User: A tyrosine on a strand of this target, a BCAM0308 family protein from Stutzerimonas kunmingensis, meets both a strand and a helix of a 64-residue minibinder.

The target is: MIDASNAEEAICPACQRIAEDVSAGTIRLRGAFVKAHADELSGLIRNTEEKEKAEHPLERLMAISDEPDGLRVTTTGLHLARRIGHALEAAYDGDLKIHYDGEEYYVDVLWQRD

The starting binder is: GNLSIEIESNESDEEMGEAIDDAIEIYNILRALVGDDPELQERLREIMREVLRRIREYFEALRQ

Predicted structure:
């Protein structure tokens, strides 16, 4: 028989990731366009989080970091990371690649625009 | 992981992505509930692989 208390903890992977400060999603923005428009892109990213909170309250941004070749964004869940990728593609085109690892409960999103 | 999925721009679809996200979320919950049973874990993995395959096929058919 499955222990109910263990099942409750296991049922909320996002809650556990928030508590452990471990990301489930990473979005990497790369290319000359990103370096030139970082503030604008950060705004779109935060707006996407705000919309996502209405349906998935535990889907949150953890960090937006500058990197030599662009921006790196981390999220607590899969939905927000993917939706950020789609939002970028919809607003600015570019090339979007999404890689899931179902075993690790992880998504890696790459968006490239020059 | 043997449940890896790669999606490119020309295959990208918000509805398909939502379905995949949900499926993986459900898989992760079920894995935890099954616990330390290797045979059941492998069976669950096989089922999830089929679910993901069917999701992709469904949305591929819609693009036709």
């Amino acid at each position: 028989m499955i222990d109910a208390s263990n099942a409750e903890e296991a049922i909320c992977p996002a809650c556990q990731r928030i508590a452990e400060d471990v990301s489930a999603g990473t979005i990497r923005l790369r290319g000359a366009f990103v370096k030139a428009h970082a503030d604008e892109l950060s705004g779109l990213i935060r707006n996407t989080e705000e919309k996502e909170k209405a349906e998935h309250p535990l889907e949150r941004l953890m960090a937006i970091s500058d990197e030599p070749d662009g921006l790196r964004v981390t999220t607590t869940g899969l939905h927000l990371a993917r939706r950020i990728g789609h939002a970028l593609e919809a607003a600015y085109d570019g090339d979007l690649k999404i890689h899931y690892d179902g075993e690790e409960y992880y998504v890696d999103v790459l968006w490239q625009r020059d | 992981g043997n449940l890896s999925i790669e999606i490119e721009s020309n295959e990208s679809d918000e509805e398909m992505g939502e379905a995949i996200d949900d499926a993986i979320e459900i898989y992760n919950i079920l894995r935890a509930l099954v616990g330390d049973d290797p045979e059941l874990q492998e069976r669950l993995r096989e089922i999830m692989r089929e679910v993901l395959r069917r999701i992709r096929e469904y949305f591929e058919a819609l693009r036709q």

How do they fit together?

Reply: The binder's strand pairs with the target strand carrying that tyrosine, Tyr100, while its first helix lies against target Leu78, His79, Arg82 and Tyr105. All structures and binding outcomes here are computed, not measured. Mutations are always in the binder, and residues numbered above 64 are always the target's. Each design is built on and compared with the reference, the best so far.

User: Ile5 pairs its backbone with Tyr100 and rests against it. What does I5V do?

Reply: Predicted binding is essentially unchanged, and the starting design remains the reference. Valine keeps both contacts, probably because it is also branched and suits a strand.

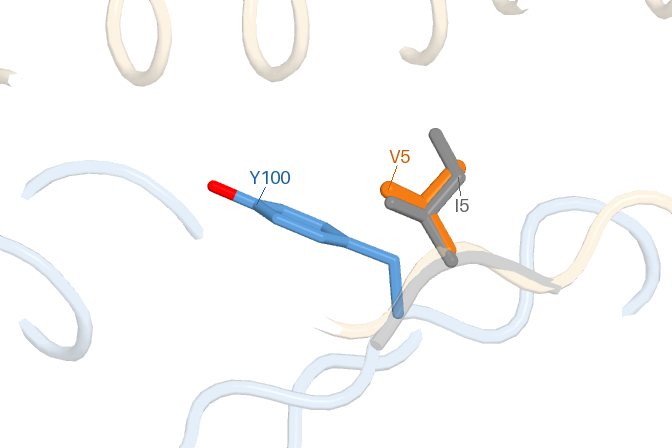
I5V beside Tyr100, with the old side chain gray, the new one orange and target residues blue. Only one of the repeated predictions is pictured each time, with dashes for its possible hydrogen bonds; only those that persist from model to model count as bonds in the text.

User: What about L3K, E8Q and E25Q? Leu3 touches Gly102 and bonds to its backbone, Glu8 grazes Leu96 and Lys97, and Glu25 hydrogen-bonds to His79 and touches Tyr105.

Reply: This design is expected to be a far weaker binder. No reliable binding arrangement emerges, and the three effects cannot be separated.

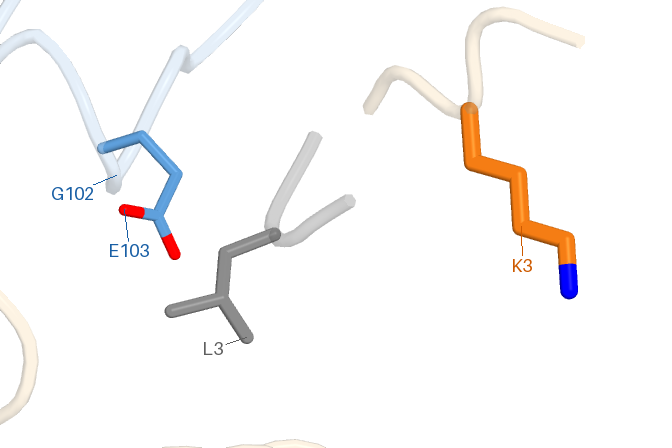
L3K near Gly102 and Glu103, overlaid on the earlier design's pose.

User: And L3T alone, at that Gly102 contact?

Reply: It is predicted to destabilize the complex greatly. The binder again has no dependable placement. Leucine's larger nonpolar side chain may help seat the strand's end against the target loop.

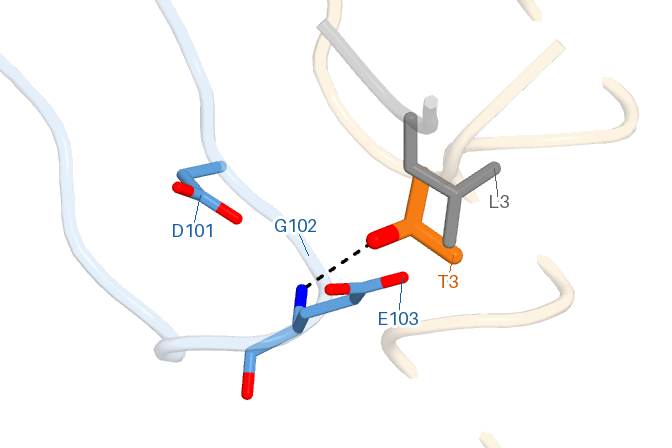
L3T near Asp101, Gly102 and Glu103.

User: E25D shortens the acid touching His79 and Tyr105, while L33M replaces a leucine contacting target Ile2. What happens?

Reply: Predicted binding is greatly improved, making this the reference. Asp25 hydrogen-bonds to both His79 and Tyr105, whereas Met33 makes no lasting target contact. The shorter acid plausibly fits between those partners better, though neither mutation is tested alone.

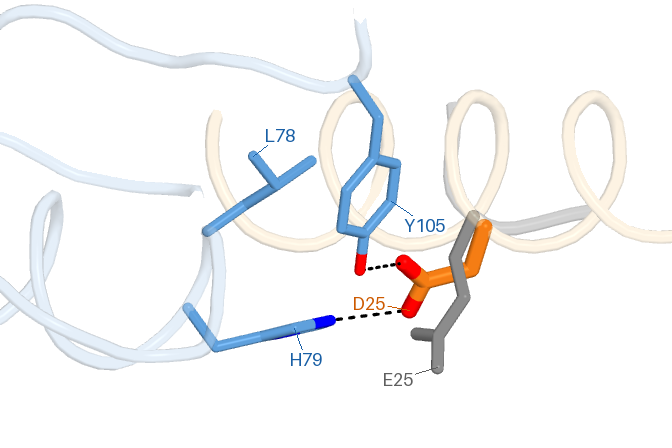
E25D with Leu78, His79 and Tyr105.

User: Asn28 rests on Tyr105. How does N28R fare?

Reply: It is expected to enhance affinity and is carried forward. Arg28 still lies on Tyr105, while binder Glu14 gains a salt bridge to Arg82 and Arg31 loses a hydrogen bond to the Glu103 backbone. Arginine's flat, charged end may suit an aromatic ring near an acidic loop.

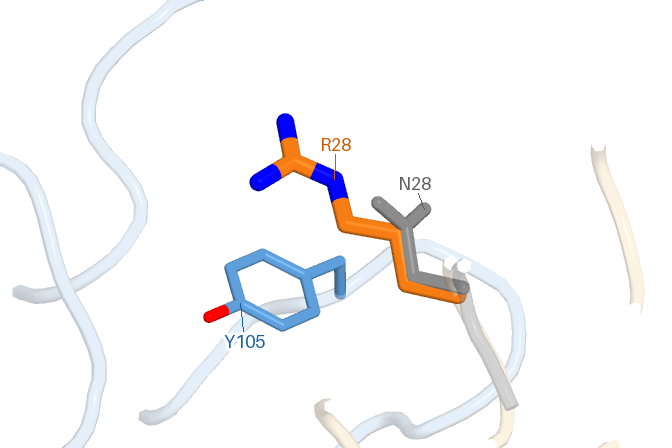
N28R beside Tyr105.

User: Consider S12D, D25L and Y27W. Ser12 hydrogen-bonds to His86, Asp25 to His79 and Tyr105, and Tyr27 to Glu103 while touching that residue and Gly102.

Reply: Predicted binding is sharply reduced. The binder's position becomes uncertain. Leucine cannot make Asp25's hydrogen bonds, but either other mutation could also contribute.

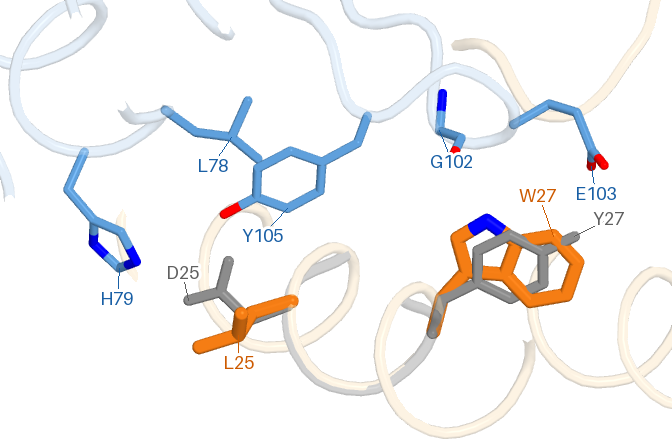
Y27W and D25L near His79, Glu103 and Tyr105, overlaid on the earlier design's pose.

User: What about I5V, D21N and R28S? Ile5 touches Tyr100, and Arg28 touches Tyr105. Asp21 nestles against Leu78 and His79, salt-bridges Arg82 and hydrogen-bonds to Tyr100.

Reply: A much weaker binder is expected. Val5 and Ser28 keep their partners, but Asn21 loses Arg82 and Tyr100, hydrogen-bonding to His79 instead. Since I5V made little difference earlier, the lost charges at 21 and 28 are the likelier causes.

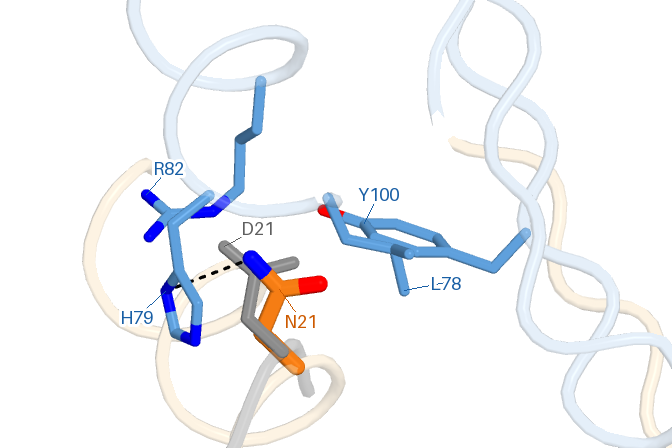
D21N among Leu78, His79, Arg82 and Tyr100.

User: Now take S4T, M16E and D21E. Ser4 brushes His99 and Tyr100, Met16 has no steady target partner, and Asp21 bonds to Arg82 and Tyr100.

Reply: Together they are predicted to stabilize the complex, and all three enter the reference. Thr4 settles against His99 and Asp101, while Glu16 has no regular contact. Glu21 keeps aspartate's partners and adds a hydrogen bond to His79. Its longer reach may help, although the credit cannot be divided.

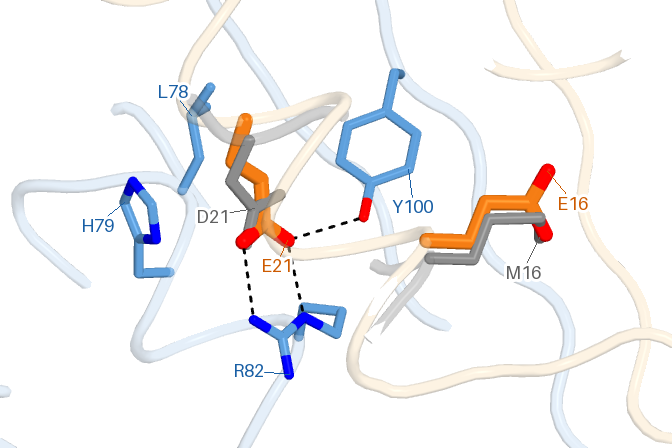
D21E and M16E, with Leu78, His79, Arg82 and Tyr100.

User: Arg28 lies on Tyr105. What does R28F do?

Reply: It is expected to reduce affinity. Phenylalanine touches Leu78 and Glu104 as well as Tyr105, but binder Tyr27 loses its hydrogen bond to Glu103. Extra nonpolar contact apparently cannot replace arginine's charge here.

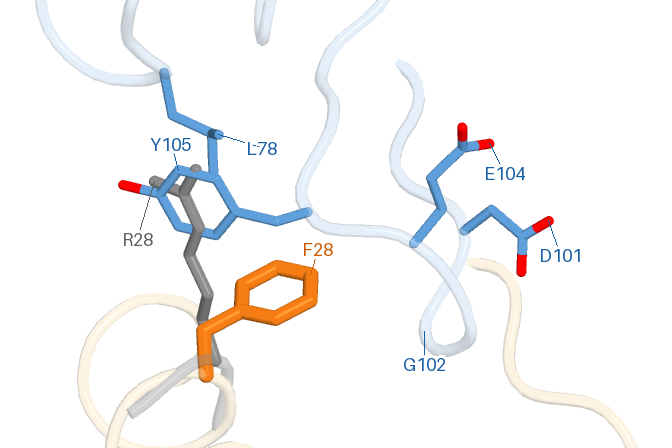
R28F near Leu78, Glu104 and Tyr105, with the old binder overlaid on the new pose.

User: Ile7 pairs its backbone with Ile98. How about I7K?

Reply: Predicted binding is reduced. The pairing survives, so contacts offer little explanation. Lysine may suit the strand less well than branched isoleucine.

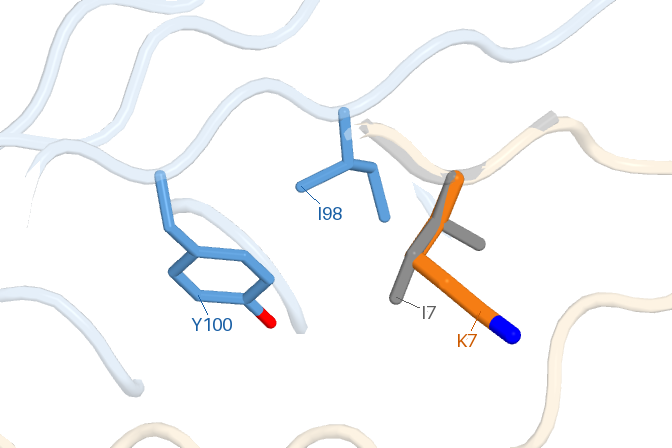
I7K near Ile98 and Tyr100.

User: What if I20V and E21R are combined? Ile20 touches Tyr100, and Glu21 bonds to His79, Arg82 and Tyr100.

Reply: The pair is predicted to destabilize the complex severely. No convincing bound structure remains. An arginine facing Arg82 probably turns attraction into repulsion, though the smaller valine may also cost packing.

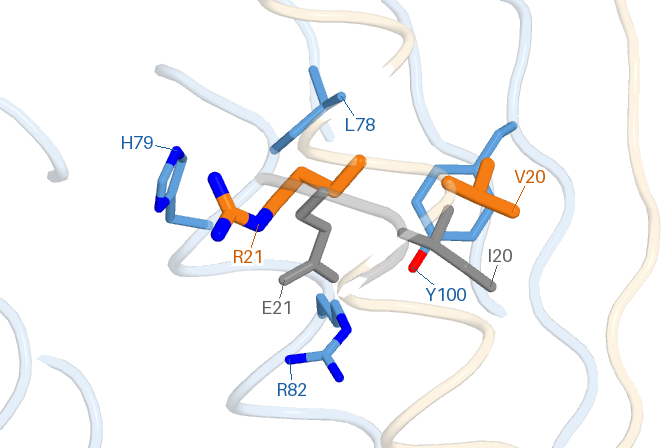
E21R and I20V near Leu78, His79, Arg82 and Tyr100.

User: Back at Ile7, paired with Ile98, what does I7Y give?

Reply: The design is expected to be a weaker binder. Tyr7 keeps the pairing and presses against Ile98 and Tyr100, but binder Glu6 loses its hydrogen bond to His99. As with lysine, replacing the compact, branched side chain may unsettle the strand.

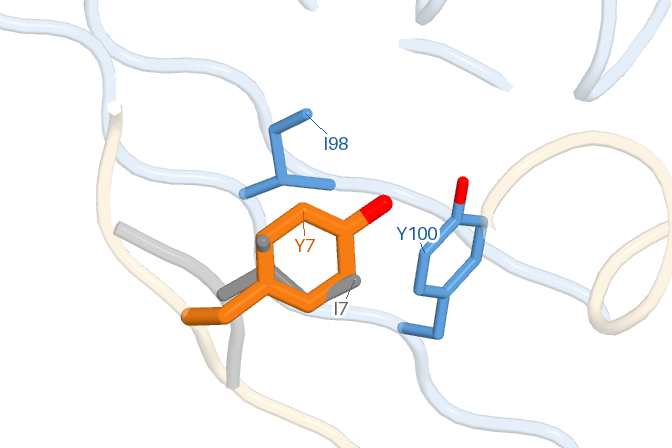
I7Y beside Ile98 and Tyr100.

User: Glu14 touches His86, and Ile24 sits among Leu78, Tyr100, Gly102 and Tyr105. What follows from E14G with I24S?

Reply: They are expected to reduce affinity greatly. Gly14 only skims Arg82, and Ser24 loses Tyr100 and Gly102. Serine probably underfills this nonpolar patch, while glycine may loosen the helix.

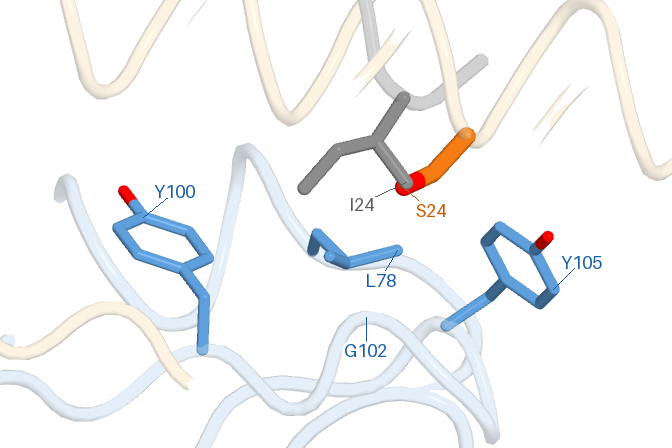
I24S among Leu78, Tyr100, Gly102 and Tyr105.

User: And E6Y with Y27R? Glu6 hydrogen-bonds to His99, while Tyr27 touches Gly102 and hydrogen-bonds to Glu103.

Reply: Predicted binding is much reduced. Tyr6 touches His99 without the hydrogen bond. Arg27 bonds to the Gly102 backbone and salt-bridges Glu103, but binder Arg31 loses its own bridge there. The arginines may compete for one acid, though E6Y could matter as much.

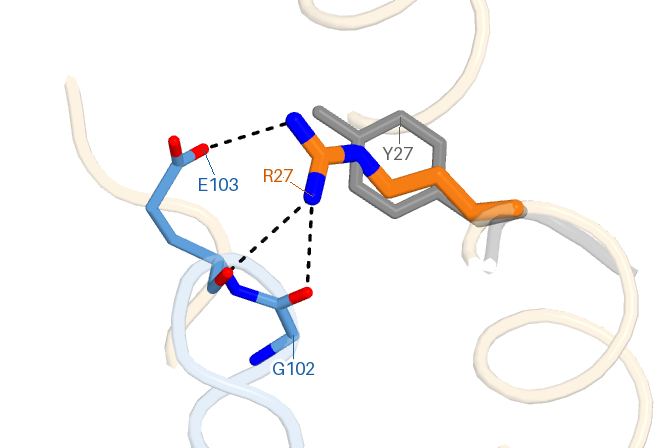
Y27R beside Gly102 and Glu103.

User: Glu14 rests against His86. What about E14Q?

Reply: Predicted binding is about the same, so the reference stays. Glutamine keeps that contact, suggesting the charge is dispensable here.

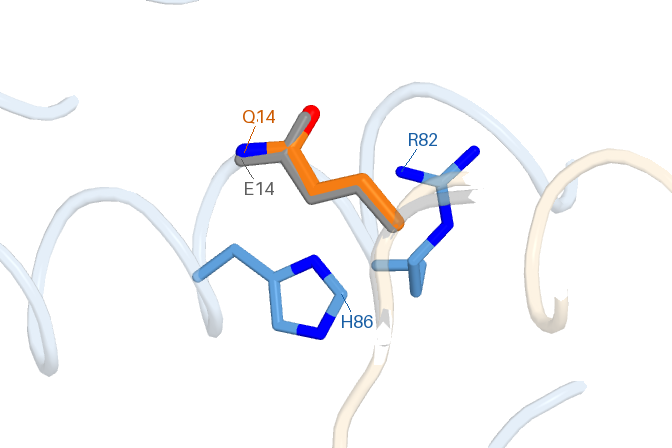
E14Q near Arg82 and His86.

User: Ile5 pairs with and leans on Tyr100. How does I5F do?

Reply: It is predicted to destabilize the complex. Phe5 keeps both contacts, but binder Thr4 and Glu6 lose touch with His99. Given that valine is tolerated, the bulky ring may be displacing the strand.

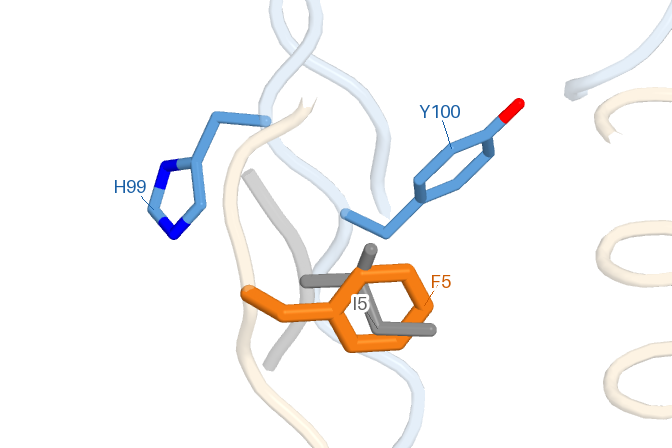
I5F near His99 and Tyr100.

User: Take S9W, I24M and R31P. Ser9 hydrogen-bonds to the Leu96 backbone, Ile24 fills the patch between Leu78 and Tyr100, and Arg31 bonds to Glu103.

Reply: This is expected to be a far weaker binder. Met24 keeps isoleucine's partners, but Trp9 trades hydrogen bonds for contact with Leu96 and Ile98, and Pro31 lets go of Glu103. Those losses, plus proline's tendency to break helices, are plausible causes.

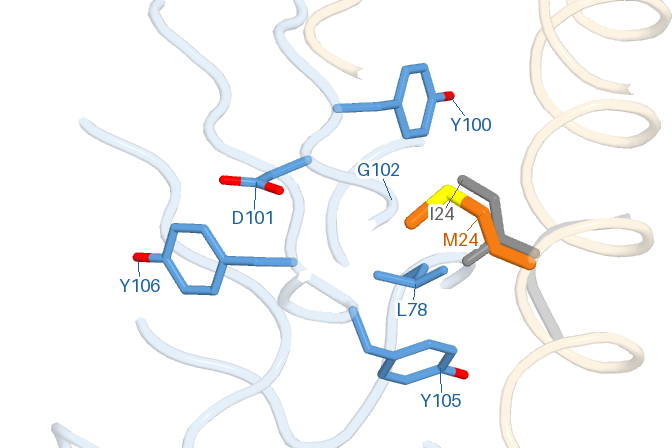
I24M among Leu78, Tyr100, Gly102 and Tyr105.

User: What of L3F, E21D and R28I? Leu3 touches Gly102, Glu21 bonds to His79, Arg82 and Tyr100, and Arg28 lies on Tyr105.

Reply: Predicted binding is greatly reduced. Phe3 adds contact with Glu103, Asp21 loses the His79 hydrogen bond, and Ile28 still touches Tyr105. The shorter acid and lost arginine fit earlier trends, but no single cause is isolated.

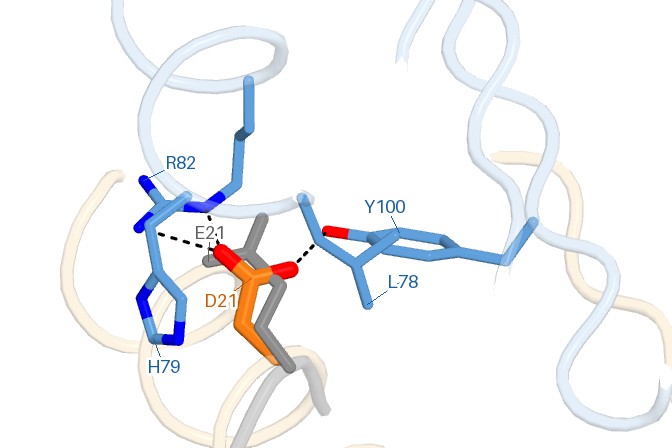
E21D among Leu78, His79, Arg82 and Tyr100.

User: Which design is best overall?

Reply: The one carrying S4T, M16E, D21E, E25D, N28R and L33M. Its interface is modelled with confidence, and it is expected to be a much stronger binder than the start.

Its sequence is: GNLTIEIESNESDEEEGEAIEDAIDIYRILRAMVGDDPELQERLREIMREVLRRIREYFEALRQ

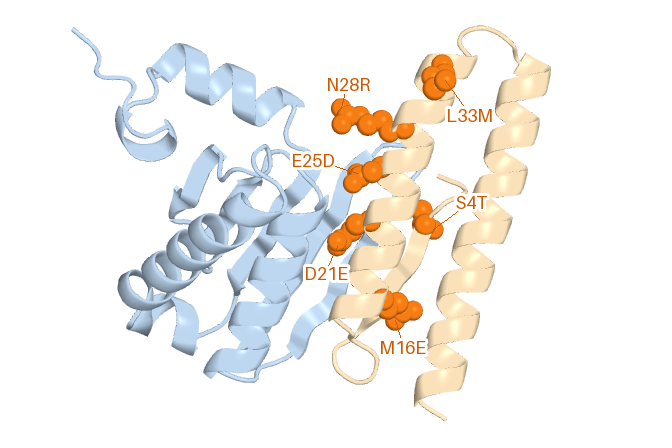
The final complex, with the target pale blue, the binder pale orange and side chains that differ from the start as orange spheres.

User: So what does this target want from a binder?

Reply: The predictions favor backbone pairing along target Leu96 to Gly102, with leucine at binder position 3, isoleucine or valine at 5 and isoleucine at 7. On the helix, they favor nonpolar Ile20 and Ile24 against Tyr100, acidic Glu21 reaching His79, Arg82 and Tyr100, and the shorter Asp25 linking His79 and Tyr105. Arg28 suits Tyr105, while Tyr27 and Arg31 hold Glu103. Apart from 3, 5, 7 and 28, these preferences rest on contacts and combined mutations.

The predictions argue against threonine at 3, aromatic rings at 5, 7 or 28 and lysine at 7. More tentatively, they disfavor losing the acids at 21 and 25, shrinking Ile24 or putting proline in the helix. Extra contact alone does not ensure better predicted binding, especially when a neighbor's hydrogen bond is lost.